Substitutions in a minibinder against a Haloferacales HTH luxR-type domain-containing protein

The target was an HTH luxR-type domain-containing protein from Haloferacales, possibly a single domain of it: MPKKADVEPSFSEAELEVIRYLIEHPEMSYKEIAEERGVARGTVNNAVARIRDKTRVSFATLLESPHTAEVAKEIEEDDLDELISRLKQARGGN

The starting design was an 83-residue minibinder: MSKEEKELIEFLEENIEAIEYFLEEIKKLRKKGKKDPKILEEIKNFLLALRVGLNIAEKNGVAGKIKHSKKGLEEVKKFFEEQ

Co-folded model of the target and the binder:
């Protein structure tokens, strides 16, 4: 296998756009997102269907790269704090 | 809840403690960033995907009830010990 550390992004641009809609417009249905983007509803459903596997690949990619720790400063601390808090809440007993 | 949403919640269930530990260690290691824009973009996209999973869990009333696992936690700890 070619080295995989940083050659292939885990998410396509199309997938990222769907992800952004899901985050920024939580009230929109998949049908409404498809209409706004000008694509078939199946395109949105397929993007959602792939998020789990793509997230797992992304996590694995990050753990295979020595650069992950080096770029940490570029991540907004508030974003990390929010996600850490939400993960603790999701586990229950938070 | 769709099959796809359920699968993302299952990913969170399987990895939630490992992901939490990963983010805590990233937070501790905030030092001079640089050099690998692909890895930086990958981290940012990973965080966006986590946000989707958490939003889905909250919308479906399972936040606070997510079964969790320590799967992968030792791998993540080892990664940071080797940095």

All structures and binding outcomes described here were predicted by computer, and none was measured.

1. E20L/I66F ranked about level with the starting design, which remained the reference. On binder helix 1, E20 had formed a salt bridge with target R91, whereas leucine lay against target I84, L87, K88 and R91. In a binder loop, F66 kept isoleucine's backbone hydrogen bond to target A90. The extra nonpolar contact may have offset the lost charge pair.

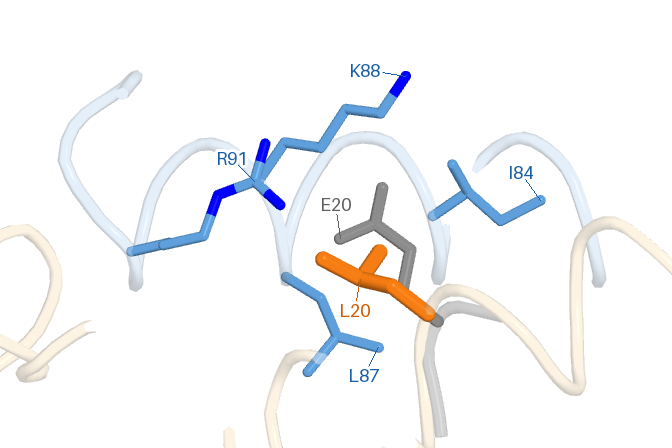
Binder E20L beside target I84, L87, K88 and R91, with the old side chain gray, the new one orange and target residues blue. These views use one predicted model apiece and draw its polar contacts as dashes; some don't hold up in repeat predictions, and the text doesn't count them.

2. With E17D/A49L, the design ranked lower. The shorter D17 on helix 1 still paired with target R91. On helix 2, L49 kept alanine's contacts with target F11 and T55 and also reached I51 and K54. Elsewhere, binder E42 lost a hydrogen bond to the backbone of target S10, but the contacts offered no clear explanation for the drop.

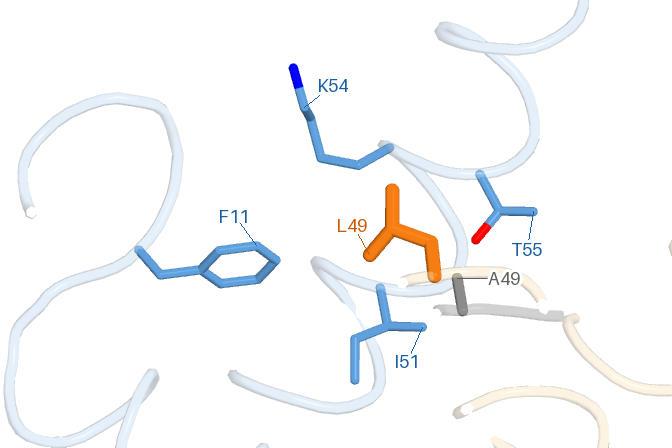
Binder A49L with target F11, I51, K54 and T55.

3. E42D/L47Y, both on helix 2, ranked far lower, and the binder could not be placed reliably. E42 had hydrogen-bonded to target S10 and S58, while L47 had rested on target L83. Aspartate may have been too short for those bonds, or tyrosine too bulky for the leucine's space.

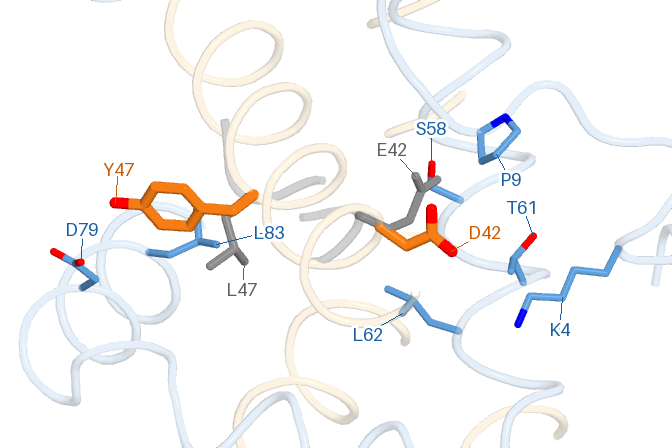
Binder E42D/L47Y with target K4, P9, S58, T61, L62, D79 and L83.

4. The variant F22Y/K27P/L50E ranked far below the reference and gave no dependable complex. On helix 1, F22 had nestled among target F59, L62, L63 and T68, and K27 had paired with target D81. L50 on helix 2 had only grazed target L83. A buried hydroxyl, a helix-breaking proline and a charge near nonpolar surface were all plausible causes.

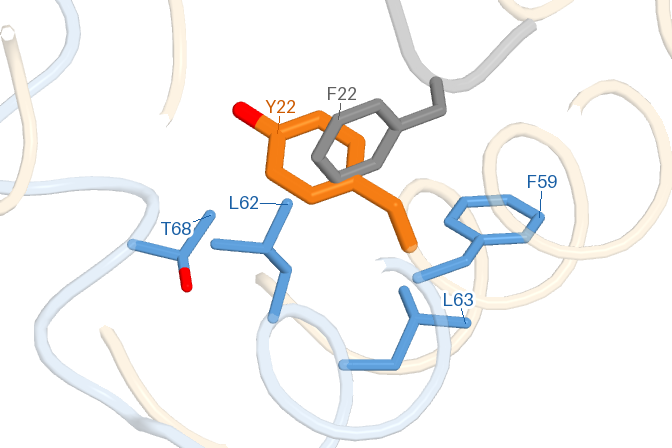
Binder F22Y, laid onto the earlier design's pose, with target F59, L62, L63 and T68.

5. E5D/E20D/L54A ranked far lower, leaving the binding mode uncertain. Binder E5 had hydrogen-bonded to target Y30, E20 had paired with target R91, and L54 on helix 2 had covered target R86 and L87. Every substitution shortened a side chain, so lost reach was a likely problem, though no single one could be blamed.

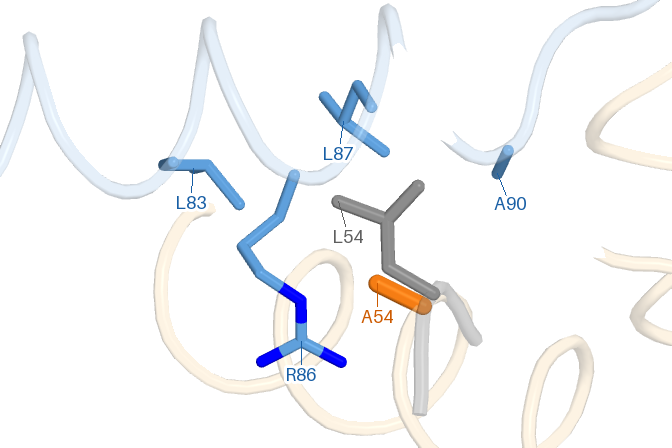
Binder L54A with target L83, R86, L87 and A90.

6. Combining E20S/K27E gave a much lower rank and no trustworthy placement. Serine was probably too short to replace E20 against target K88 and R91. K27E put an acid where lysine had met target E77 and D81, which may have turned attraction into repulsion.

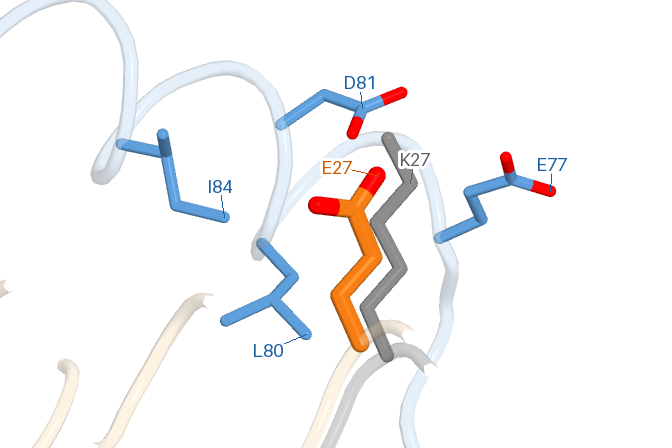
Binder K27E with target E77, L80, D81 and I84.

7. A18G/F22V, both on helix 1, ranked lower. Of the phenylalanine's target partners, F59, L62, L63 and T68, valine retained only F59, and G18 merely brushed that same ring where alanine had sat against it. The smaller side chains probably left this hydrophobic patch underfilled, and glycine may also have loosened the helix.

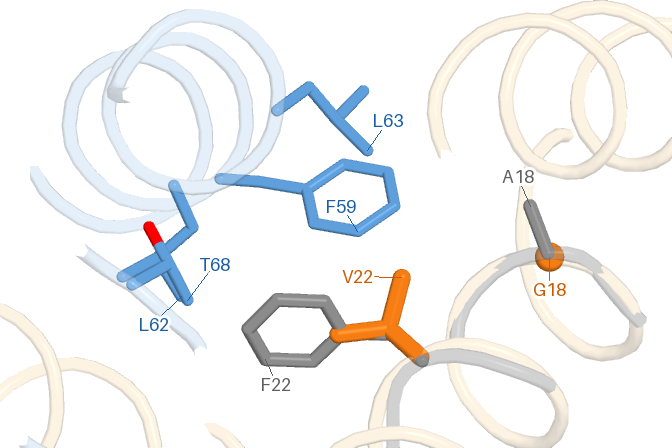
Binder A18G/F22V with target F59, L62, L63 and T68.

8. K27Y/E58K ranked far lower, with no convincing bound arrangement. The substitutions removed the charges that had paired binder K27 with target D81 and binder E58, on helix 2, with target R86. Since R86 already lay near binder R51, a lysine at 58 may have crowded too much positive charge together, although its effect was not isolated.

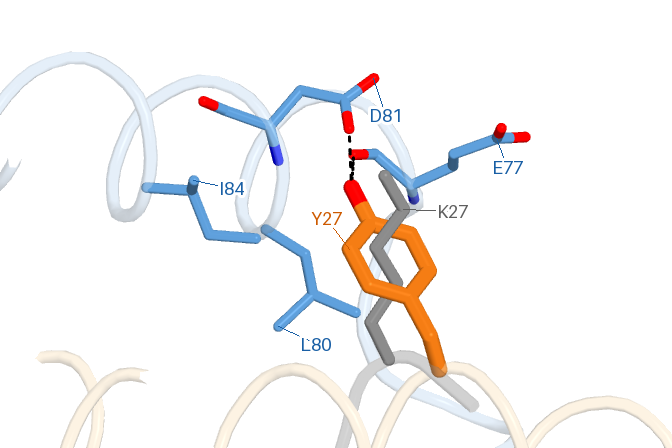
Binder K27Y with target E77, L80, D81 and I84.

9. The loop substitutions G33W/D36Y ranked far lower, and the new contacts could not be established. G33 had skimmed target E70, K73 and E74, while D36 had leaned on target H67. The loop may have needed glycine's flexibility or lacked room for the aromatic rings.

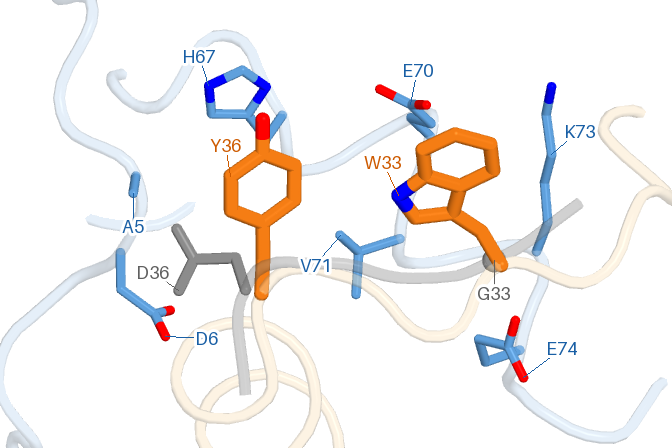
Binder G33W/D36Y with target A5, D6, H67, E70, V71, K73 and E74.

10. For K27F/D36W/E42N, the rank was far lower and the docking uncertain. The original residues had engaged target E77 and D81, H67, and S10, S58 and L62, respectively. As with aspartate in variant 3, asparagine at 42 may have fallen short of the serines, but either new ring could also have contributed.

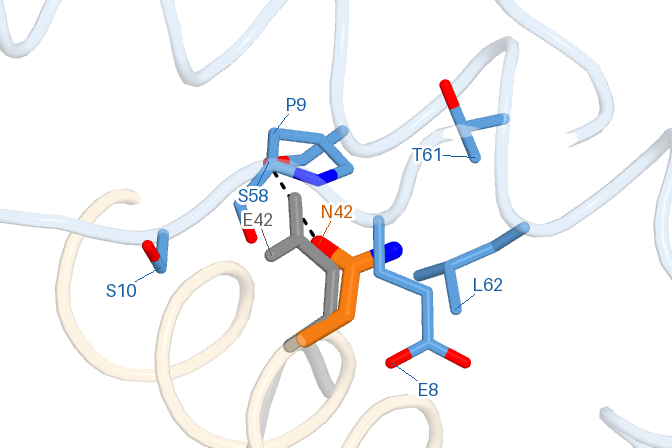
Binder E42N with target E8, P9, S10, S58, T61 and L62.

11. E17D/A49L/I66F ranked higher and became the reference. D17 preserved the salt bridge to target R91, and L49 again extended from target F11 and T55 to I51 and K54. F66 made backbone hydrogen bonds with target G92 as well as A90, suggesting a better-seated loop. Only I66F separated this design from variant 2, so it helped in this setting. It had brought no net gain alongside E20L, however, so the benefit seemed to depend on the combination.

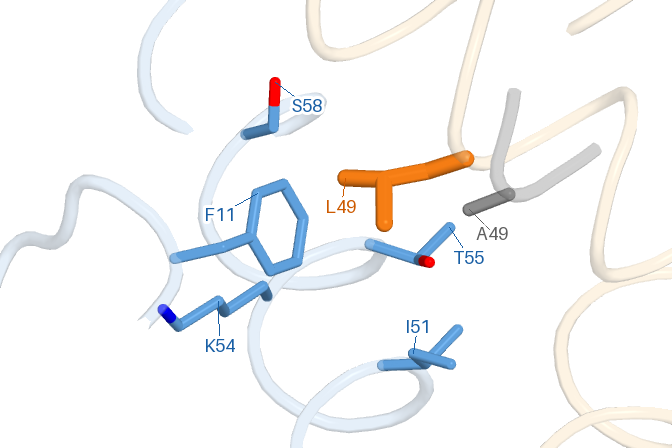
Binder A49L with target F11, I51, K54, T55 and S58.

12. L8Y/F79S ranked far below the new reference. On helix 1, Y8 kept leucine's contacts with target R52 and T55, added I51 and hydrogen-bonded to T55. On helix 3, S79 exchanged the ring's packing against target L63, S65 and T68 for a hydrogen bond to the L63 backbone. Binder L49 and V52 both lost target I51. The new polar bonds apparently could not make up for the lost packing.

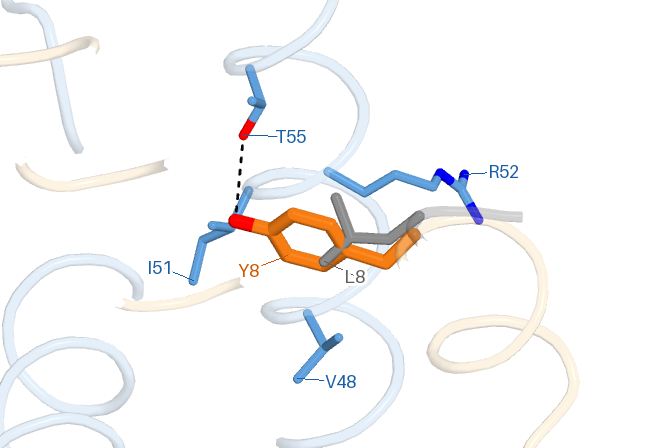
Binder L8Y with target V48, I51, R52 and T55.

13. L8A/E20L ranked higher, and both substitutions joined the reference. A8 touched target I51 in place of R52 and T55, while binder E10 took over from E7 in pairing with target R52. L20 gave up the salt bridge to target R91, which binder D17 still engaged, and spread across target I84, L87 and K88. Helix 1 may have settled more snugly, but neither substitution could be credited alone.

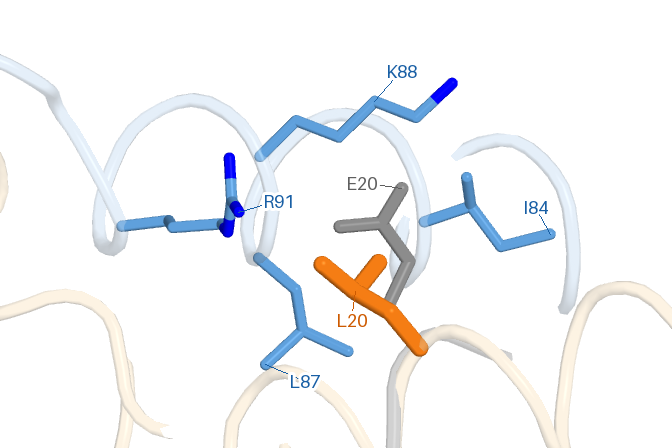
Binder E20L with target I84, L87, K88 and R91.

14. The pair E24I/F46L ranked lower. On helix 1, I24 stayed against target I84 but could not form glutamate's salt bridge with K88. On helix 2, L46 held target S58, F59 and L62 but no longer reached T55. Either the missing charge pair or the smaller side chain could have accounted for the decline.

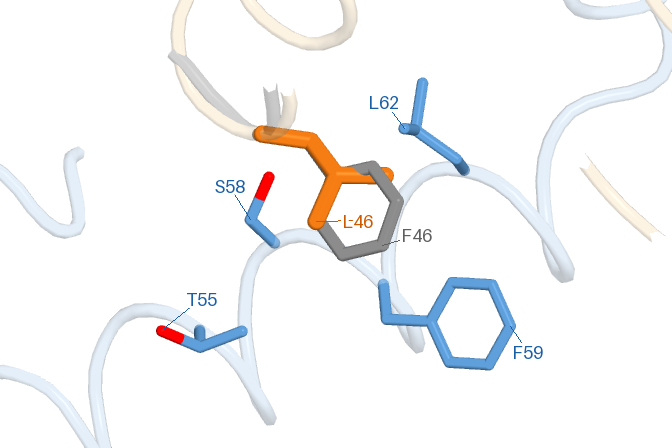
Binder F46L with target T55, S58, F59 and L62.

15. F22L/L49K/F79I ranked far lower and yielded no credible complex. Binder F22 and F79 had shared target L63 and T68, while L49 had contacted target F11, K54 and T55. Removing both rings probably thinned the hydrophobic cover, and the new lysine may have been repelled by target K54.

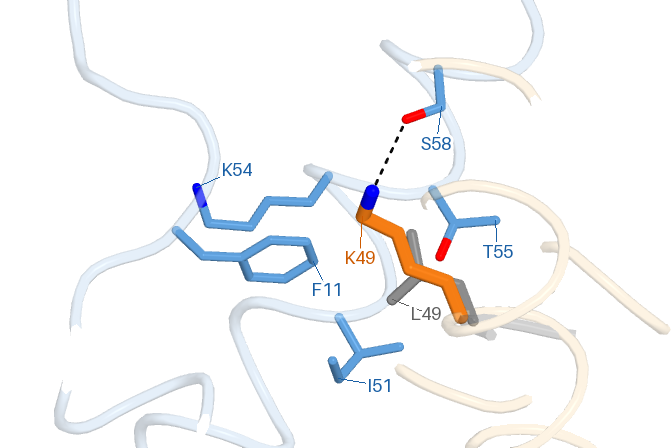
Binder L49K with target F11, I51, K54, T55 and S58.

16. A much lower rank followed F11Q/F22V/N55F, with the binder's position unresolved. Binder F11 on helix 1 had lain across target T55, R56 and F59, sharing F59 with binder F22. N55 on helix 2 had hydrogen-bonded to target R86 and the L22 backbone, which a phenylalanine side chain cannot do. Both aromatic packing and polar anchoring probably suffered.

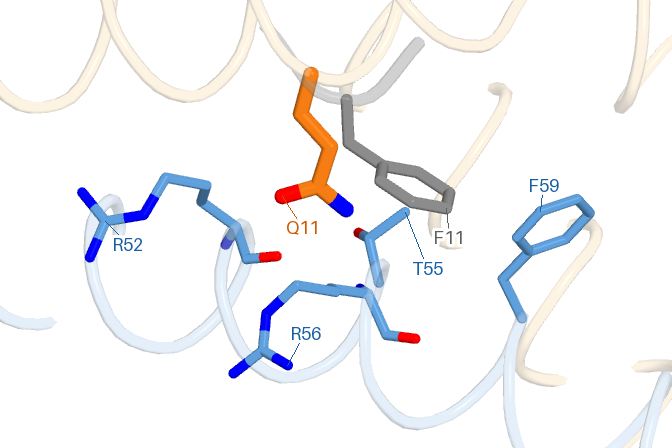
Binder F11Q with target R52, T55, R56 and F59.

17. K27Y/L29V/K31G, around the end of helix 1, left the rank essentially unchanged and was not carried forward. Y27 replaced the salt bridge to target D81 with a hydrogen bond and lay against E77, L80 and I84. V29 lost target A69, and both it and G31, whose lysine had lacked a steady partner, scarcely reached target K73. Tyrosine was thus tolerated here, hinting that E58K had been the greater problem in variant 8, although the backgrounds differed.

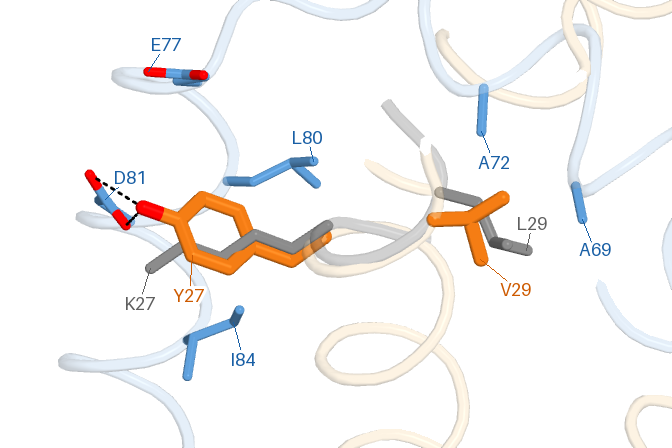
Binder K27Y/L29V with target A69, A72, E77, L80, D81 and I84.

18. A8D/A18S ranked far lower. D8 traded alanine's contact with target I51 for a hydrogen bond to Y30 and a salt bridge to R52, while binder E5 and E10 lost their bonds to those same residues. S18, like the alanine before it, hardly met target F59. The aspartate may simply have taken its neighbours' partners at the cost of a nonpolar contact, though a role for serine was not excluded.

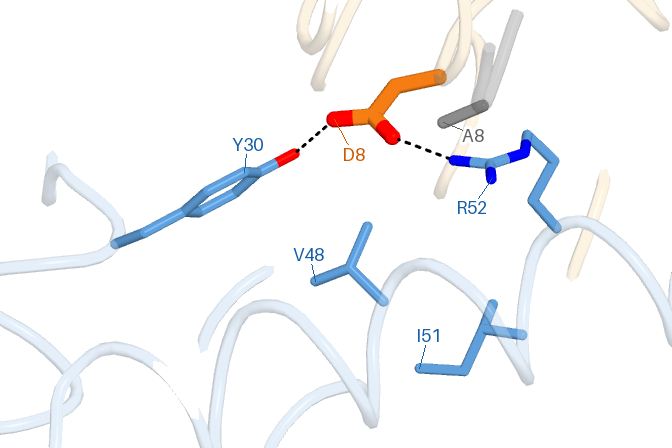
Binder A8D with target Y30, V48, I51 and R52.

The best design overall was variant 13, which carried L8A/E17D/E20L/A49L/I66F and ranked far higher than the start: MSKEEKEAIEFLEENIDAILYFLEEIKKLRKKGKKDPKILEEIKNFLLLLRVGLNIAEKNGVAGKFKHSKKGLEEVKKFFEEQ

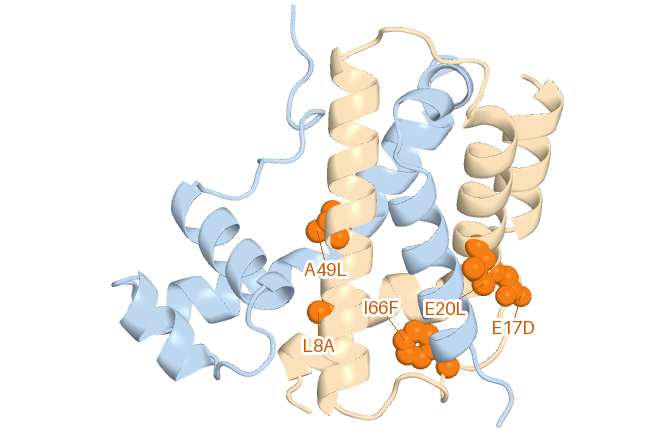
The whole final complex, with the target pale blue, the binder pale orange and side chains that differ from the start as orange spheres.

For this target, the predictions favored aromatic residues at binder 11, 22, 46 and 79, covering target T55, F59, L62, L63 and T68. They also favored leucine at binder 20 against target I84 and L87, combined with a small alanine at 8. Leucine at binder 49, against target F11 and T55, paid off together with binder D17 and F66, whose backbone bonded to target A90.

Around that core, the favored design kept acids at binder 10, 17, 24 and 58, facing target R52, R91, K88 and R86, respectively. Binder E42 and N55 supplied hydrogen bonds, and position 27 accepted lysine or, in one combination, tyrosine opposite target D81. Since substitutions always came in groups, the warnings are inferences: the predictions argued against shrinking the core aromatics, shortening binder E42, adding charge at 8 or 49, reversing it at 27 or 58, placing proline or glycine within helix 1, and loading loop positions 33 and 36 with large rings.